The target is an NAD dependent epimerase/dehydratase family protein from Ascomycota.

Target sequence: MIPPVIYGVSTREKRLSIQLPTMVRYSIKHGYPGVIGDGLAVWNQVHVKDLARGYLTLLHWLEHASCEHVAENPYFFCENGQELSWGQCAAEIGRVLHKAGKVADPTPKTIPPEHYNDLFGEYSGLVIGSNARNRANRLRKLGWEPQEKSTFASLTEDEIPMILQETGEFRGYAAPVASGKFEGKK

Starting binder sequence: MKFKSREEILEAFQDFHLAMQESNFRFNAAKSRERQRRVYLEQMELFAEFFEDVPDIREFLRRQ

In silico complex, binder last:
């Protein structure tokens, strides 16, 4: 299964994804919604609950598919038909945070490279600045259909409210402190 | 039977995918070989927990 930007909140453990929530946390920390480069790159979207339905649809297909059919093309894209630029995502994040009094200027700005460690480090352009325009045609042919709210509805209604309740300083995903626990370091 | 409903299976997939997504990024972003190895071992534990569920998920699907 090859998912695009995953958004939404998981039902049981209340987990968020990494891409849009990181952009929200960046905006809160730095006072403006940021983009990599010009923010014109576009990526597909899928809600985490729709993605889970996709996994189940694919697993059901694998129980009945021929070995030759699986070997021909084992790759399935999962996406809900939305194509959003990173600039559109940043603008919506800025709008919602500005209305909430968390940023003074909702206008997206280019993130300077010295701030990339508050995102994904050297991979920030790949993770939140790249293009992906795929269609889940094969998955839809198996009976999968997206059912969940849009990216921006999920951000506004579900995800940003949770993020605003987080305590402590966000340090990105590349920070050594965030990964040091596995090595016995704090 | 560990899973009694389709919804319980869907909830397990949601959390597994999101946990694996974060772990994969931490593996690729790790700045030392030692951290990378420890993230990989944690990732194997996530796989092991989820893969214990796969036979029950397949059994549930066969009953549908």
């Amino acid at each position: 299964m090859i998912p695009p930007v995953i958004y939404g909140v998981s039902t049981r453990e209340k987990r968020l994804s990494i891409q849009l929530p990181t952009m929200v946390r960046y905006s809160i920390k730095h006072g403006y919604p940021g983009v990599i480069g010009d923010g014109l790159a576009v990526w597909n979207q899928v809600h985490v609950k729709d993605l889970a339905r996709g996994y189940l649809t694919l697993l059901h297909w694998l129980e009945h598919a021929s070995c030759e059919h699986v070997a021909e093309n084992p790759y399935f894209f999962c996406e809900n038909g939305q194509e959003l630029s990173w600039g559109q995502c940043a603008a919506e994040i800025g709008r919602v945070l500005h209305k909430a009094g968390k940023v003074a200027d909702p206008t997206p700005k280019t993130i300077p490279p010295e701030h990339y460690n508050d995102l994904f480090g050297e991979y920030s352009g790949l993770v939140i600045g790249s293009n992906a325009r795929n269609r889940a045609n094969r998955l839809r042919k198996l009976g999968w259909e997206p059912q969940e709210k849009s990216t921006f509805a999920s951000l506004t209604e579900d995800e940003i409210p949770m993020i605003l309740q987080e305590t402590g300083e966000f340090r990105g995903y590349a920070a050594p402190v965030a990964s040091g626990k596995f090595e016995g370091k704090k | 039977m560990k899973f009694k409903s389709r919804e319980e299976i869907l909830e397990a997939f949601q959390d597994f995918h999101l946990a694996m997504q974060e772990s994969n990024f931490r593996f690729n972003a790790a700045k030392s070989r030692e951290r990378q190895r420890r993230v990989y071992l944690e990732q194997m534990e996530l796989f092991a927990e989820f893969f214990e569920d796969v036979p029950d998920i397949r059994e549930f699907l066969r009953r549908q």

All structures and outcomes here are computed predictions, with nothing measured in the lab.

## Design 1

Glu8Gln/Glu22Tyr/Lys31Arg is predicted to be damaging relative to the starting binder. Binder position 22 leaves target Tyr173 for Ile18, Val177 and Phe182, while the other swaps give up only marginal contacts. The binder shifts, and its Phe25 loses target Phe120 and Tyr173, so the bulky tyrosine may be disturbing the fit.

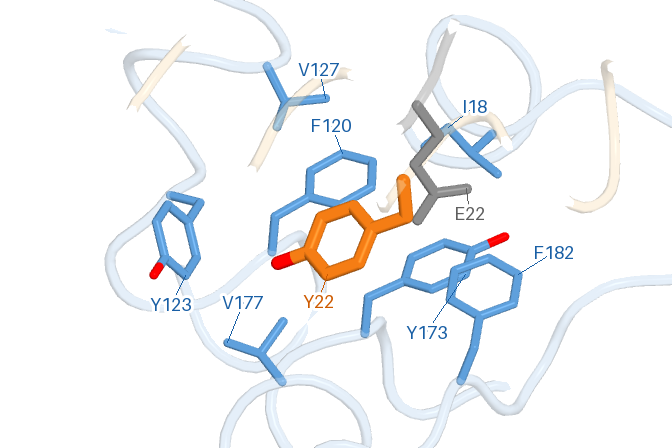
Glu22Tyr near target Ile18, Tyr173 and Phe182, with the old binder laid onto the new pose (old side chain gray, new orange, target blue). In every panel, a dashed line is a polar contact in that particular model; the text counts only contacts that most of the models share.

## Design 2

The prediction for Ile9Leu/Arg26Tyr/Arg38Leu is damaging. Binder Arg26 and Arg38 lie against target Tyr173 and Phe182 respectively, and their replacements only graze those rings. Arginine's long, flat-tipped side chain suits aromatic surfaces, which may explain the loss. Binder position 9 stays marginal.

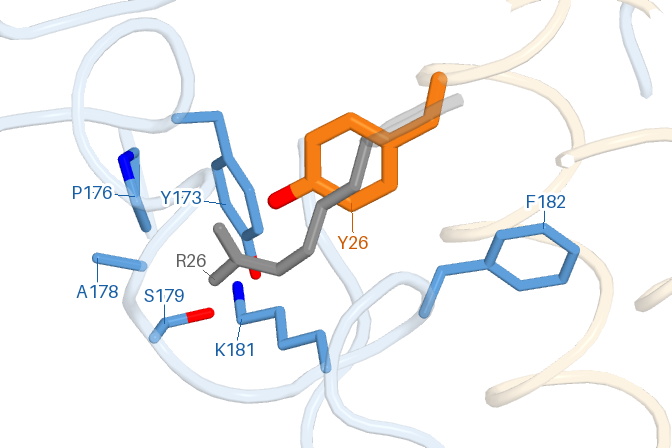
Arg26Tyr beside target Tyr173, Pro176 and Phe182.

## Design 3

Phe13Tyr/Leu18Asn/Gln21Ile is predicted to be severely damaging, and no reliable binding arrangement emerges. In the starting binder, Phe13 rests on target Ala52 and Tyr55, Leu18 nestles against target residues 15–17 and Val48, and Gln21 hydrogen bonds to target Ser17. Adding polarity at the first two sites or removing that bond could each be costly.

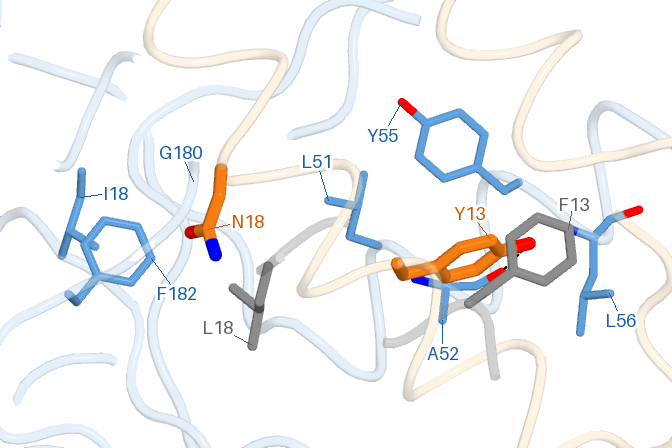
Phe13Tyr/Leu18Asn, shown with target Ile18, Ala52, Tyr55 and Leu56.

## Design 4

Phe25Lys/Arg38Asn/Leu61Ile comes out as damaging in the prediction. Binder Lys25 loses target Tyr123 and brings a charge among Ile18, Phe120, Val127 and Tyr173, a plausible penalty in such nonpolar surroundings. Binder Asn38 lets go of target Phe182, while Ile61 keeps the leucine's partners.

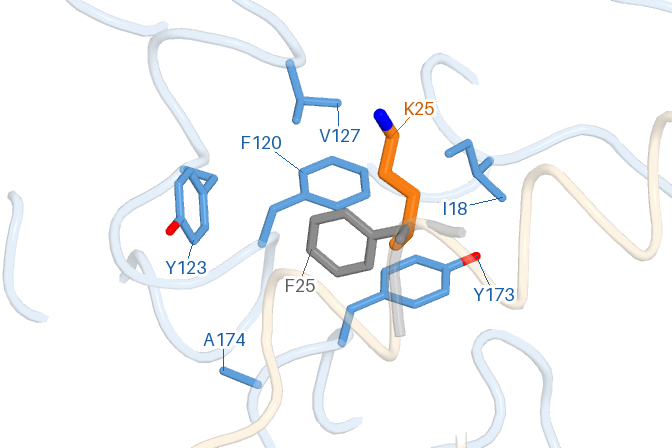
Phe25Lys among target Ile18, Phe120, Tyr123, Val127 and Tyr173.

## Design 5

Heavy damage is predicted for Ile9Arg/Ala19Gln/Phe25Arg/Glu34Arg, which cannot be placed reliably on the target. Of the replaced binder residues, only Phe25 has substantial contacts. A positive charge in its hydrophobic site is again a suspect, though the other swaps may contribute.

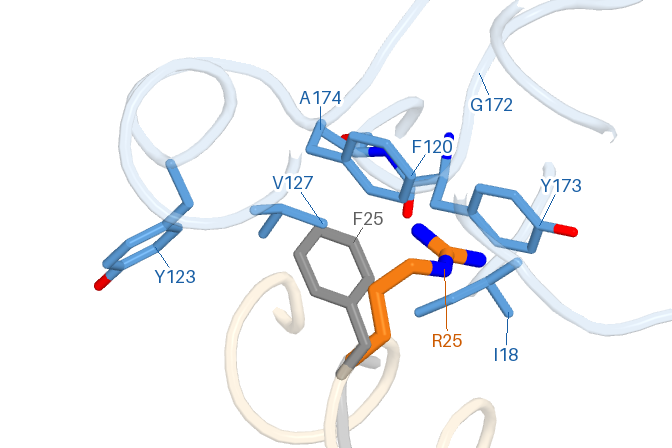
Phe25Arg laid onto the earlier pose, near target Ile18, Phe120 and Tyr173.

## Design 6

Phe25Met/Asn28Glu/Glu42Arg is predicted to be tolerated, with no clear gain, so the starting binder remains the best design so far. Flexible, nonpolar Met25 retains all the phenylalanine's target partners, suggesting that a ring is unnecessary here. Binder position 28 stays peripheral, and position 42 releases target Phe182 without evident cost.

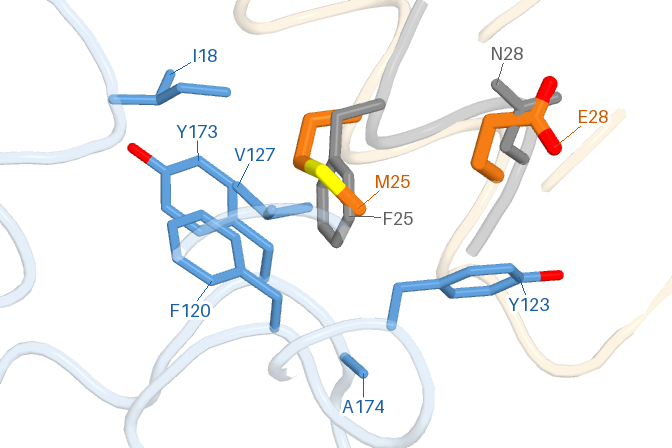
Phe25Met/Asn28Glu beside target Phe120, Tyr123, Val127 and Tyr173.

## Design 7

Glu8Gln/Leu10Ala/Glu34Asp is also tolerated, with essentially no predicted change, and is not carried forward. Binder Leu10 covers target Ala52, Arg53 and Leu56, whereas alanine hardly reaches that helix. Binder Phe13 picks up target Leu56, perhaps compensating. The other swaps lie at or beyond the interface edge.

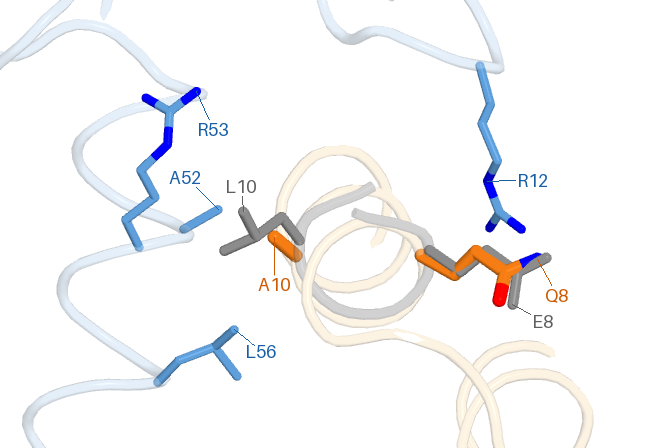
Leu10Ala/Glu8Gln with target Arg12, Ala52, Arg53 and Leu56.

## Design 8

Glu11Ala/Gln14Lys/Arg38Ala is predicted to be highly damaging, leaving the binder's position uncertain. Binder Glu11 forms a salt bridge with target Arg12, which alanine cannot keep. Binder Gln14 hydrogen bonds to the side chain and backbone of target Thr11. Lysine probably matches those groups poorly and may be repelled by target Lys49. Binder Arg38's contact with target Phe182 is also at stake.

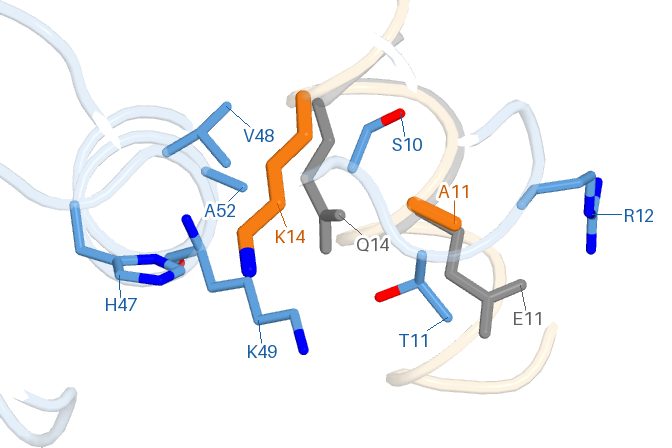
Gln14Lys/Glu11Ala laid onto the earlier pose, near target Thr11, Arg12 and Lys49.

## Design 9

With Asp15Ser/Leu18Ser/Asn28Val/Arg38Glu, the predicted damage is large and no dependable complex forms. Binder Asp15 hydrogen bonds to target Ser10 and the backbone of Glu13, while Leu18 fills the space beside the same loop. Serines may be too short for either job.

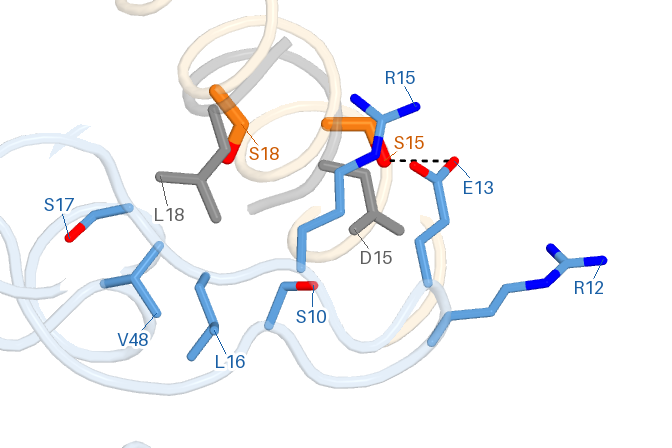
Leu18Ser/Asp15Ser with target Ser10, Glu13, Leu16 and Val48.

## Design 10

Arg6Asn/Asp15Tyr/Phe25Met/Ser32Asn is predicted to be severely damaging, without a trustworthy placement. Binder Met25 was tolerated in design 6, and Ser32 has no steady contact. Suspicion therefore falls on bulky Tyr15, which may disrupt the hydrogen bonds to the target loop, or on losing Arg6's contact with target Leu56.

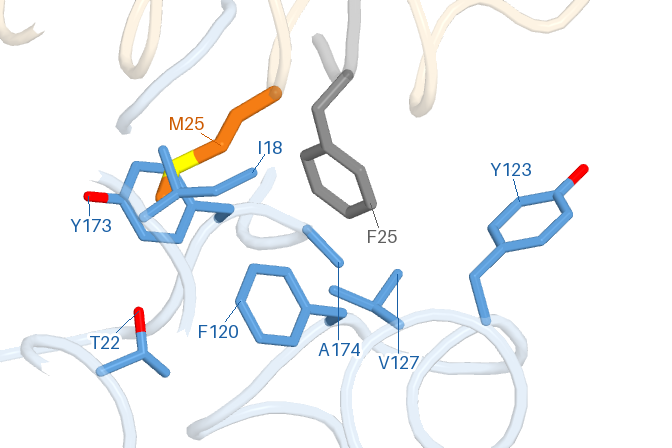
Phe25Met laid onto the earlier pose, among target Ile18, Phe120 and Tyr173.

## Design 11

His17Ile/Phe25Asn/Arg35His is predicted to be advantageous and becomes the best design so far, with all three swaps carried forward. Binder position 17 gives up target Pro3, Ile6 and a hydrogen bond to Tyr55, and now sits against Val48, Leu51, Ala52 and Tyr55. A branched hydrocarbon plausibly suits this nonpolar helix face better than histidine.

Binder Asn25 keeps only target Ile18, so broad coverage there appears dispensable, and His35 retains target Pro176. Binder Gln21 gains a hydrogen bond to target Gln19. No single swap can be given the credit.

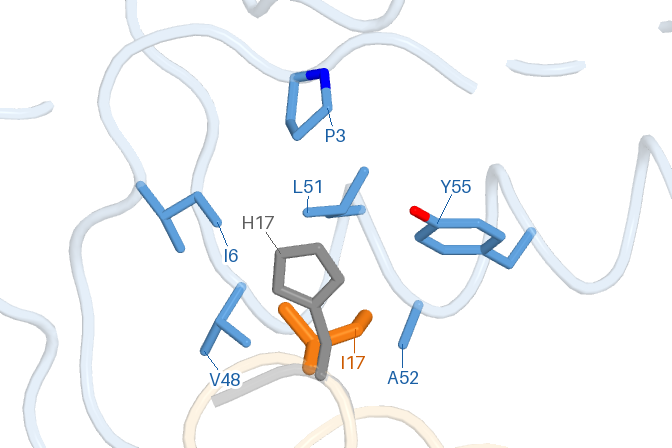
His17Ile against target Val48, Leu51, Ala52 and Tyr55.

## Design 12

Against this new best design, Gln14Glu/Lys31Thr/Glu34Arg/His35Val is predicted to be damaging. Binder Glu14 preserves the glutamine's contacts, including its hydrogen bonds. The visible losses are elsewhere: binder Lys31 had reached target Asn117 and Ala174, and His35 target Pro176. Their shorter replacements reach none of these, which may account for the decline.

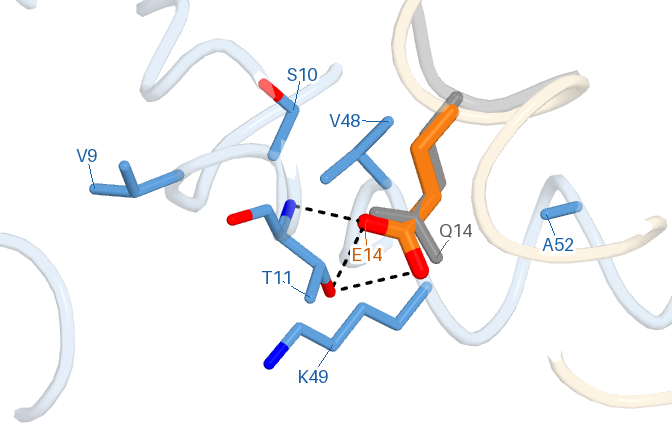
Gln14Glu beside target Ser10, Thr11, Val48 and Lys49.

## Design 13

Leu10Gln/Asp15Tyr/Leu18Ala proves highly damaging in the prediction, with no reliable docking. The swaps put a polar group by target Ala52 and Leu56, replace the aspartate bonded to target Ser10, and shrink the side chain against target Val48. Binder positions 15 and 18 again accompany a large loss, though neither is tested alone.

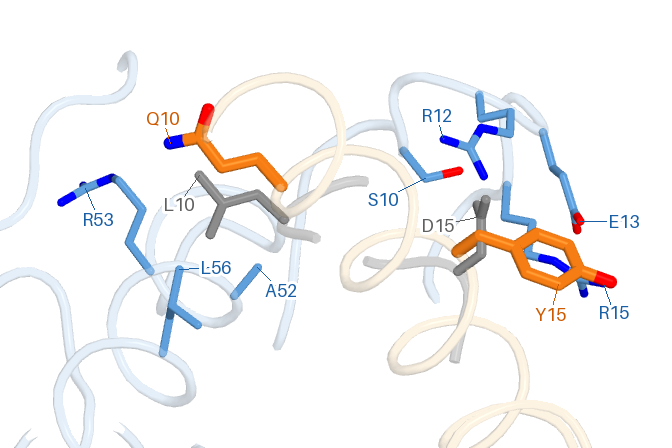
Leu10Gln/Asp15Tyr laid onto the earlier pose, near target Ser10, Glu13, Ala52 and Leu56.

## Design 14

Severe damage is predicted for Ile9Val/Gln14Leu/Asn25Ser/Arg26Ile, and the complex is left undefined. Binder Leu14 cannot make the glutamine's side-chain hydrogen bonds to target Thr11, a likely cost. The other swaps shorten binder residues that touch target Leu56, Ile18 and Tyr173, respectively.

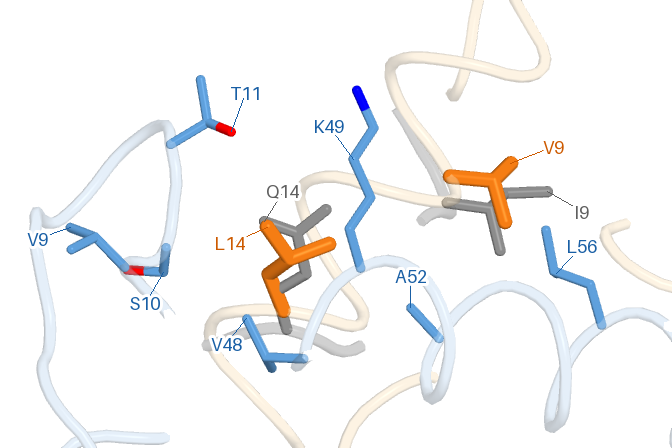
Gln14Leu/Ile9Val with target Thr11, Val48, Lys49 and Leu56.

## Design 15

Phe13Gln/Arg26Trp/His35Ile is predicted to be very damaging. Binder Phe13 had covered target Ala52, Tyr55 and Leu59, but polar glutamine only skims the first two. The binder shifts, and positions 26 and 35 lose target Tyr173 and Pro176. Weakening both regions together may explain the size of the drop.

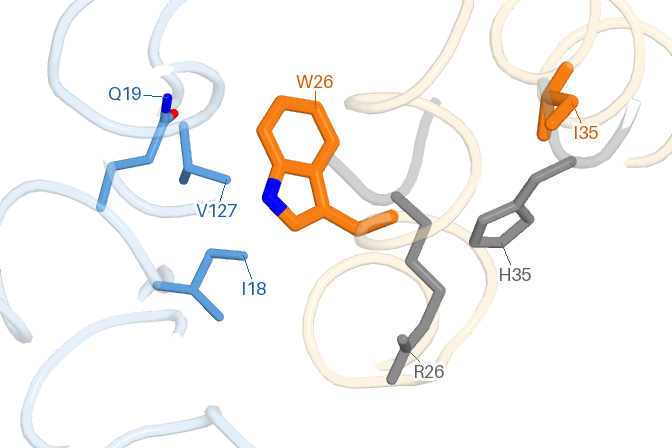
Arg26Trp/His35Ile with target Ile18, Gln19 and Val127, the old binder laid onto the new pose.

## Design 16

For Glu22Lys/Leu61Phe/Arg62Thr, the prediction is again heavily damaging. Binder Lys22 keeps target Tyr173 and gains a salt bridge to Glu183. However, binder Thr62 loses the salt bridge to target Glu63, Phe61 loses target His60, and Lys31 no longer bonds to target Asn117. These mixed changes do not fully explain so large a loss.

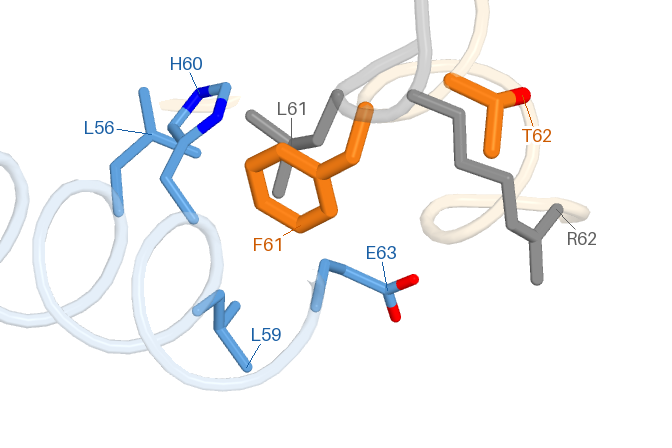
Leu61Phe/Arg62Thr beside target Leu56, Leu59, His60 and Glu63.

## Design 17

Ala12Val/Phe13Leu/Gln21Asp/Glu22Asp is predicted to be advantageous, and all four swaps are kept. Binder Leu13 stays nonpolar, holding target Ala52 while trading Tyr55 and Leu59 for Leu56. Binder Asp22 now hydrogen bonds to target Tyr173 and touches Phe182, and Asn25 gains target Phe120 and Tyr173.

These gains may outweigh binder position 21's lost hydrogen bonds to target Ser17 and Gln19. Binder Val12 only brushes target Arg12. The swaps' individual contributions remain unresolved.

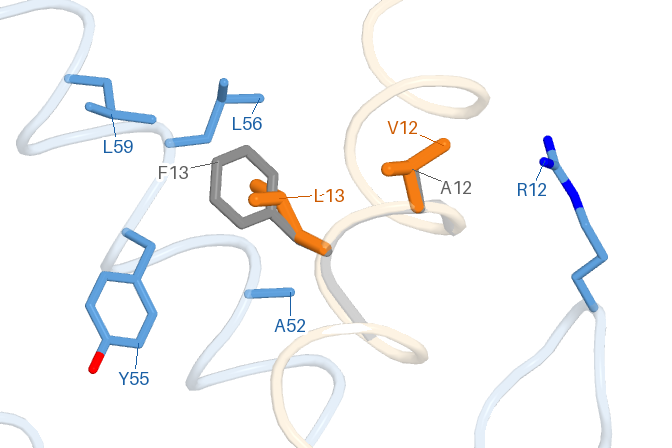
Phe13Leu/Ala12Val with target Arg12, Ala52, Tyr55 and Leu56.

## What the predictions favor

Design 17 is the best overall, combining its swaps with those of design 11. Its modelled interface is confident and is predicted to be far better than the starting one.

Final binder sequence: MKFKSREEILEVLQDFILAMDDSNNRFNAAKSREHQRRVYLEQMELFAEFFEDVPDIREFLRRQ

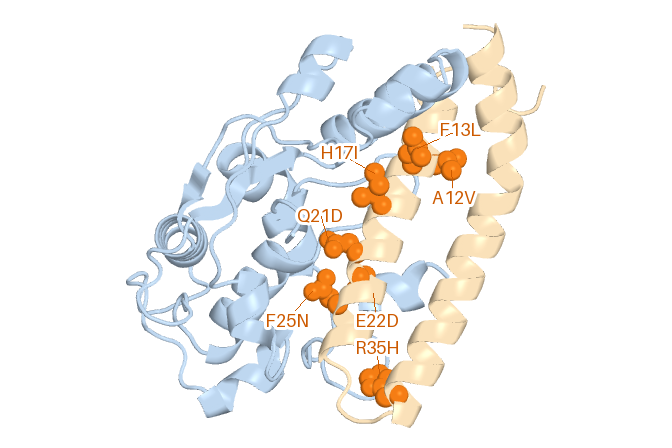
The final complex, with the target pale blue, the binder pale orange and side chains that differ from the start as orange spheres.

Along the target helix from Val48 to His60, the predictions favor aliphatic side chains: binder Leu13 and Ile17, supported by Ile9 and Leu61. Binder Leu10 can apparently shrink to alanine.

At the target loop from Ser10 to Ser17, they favor binder Glu11 for its salt bridge, Gln14 and Asp15 for hydrogen bonds, and Leu18 for nonpolar bulk. Every design changing position 15 or 18 is predicted to be far worse.

Around target Tyr173 and Phe182, the favored binder residues are a short hydrogen-bond acceptor at 22, neutral asparagine at 25 and arginine at 26. Binder Lys31 and His35 reach target Asn117 and Pro176, while Arg58 and Arg62 pair with target Glu63.

Since swaps always come in groups, the cautions are inferences. The predictions argue against polar groups at binder position 13, lysine or leucine at 14, small or polar residues at 18, positive charge at 25, and replacing the arginine at 26 or 38.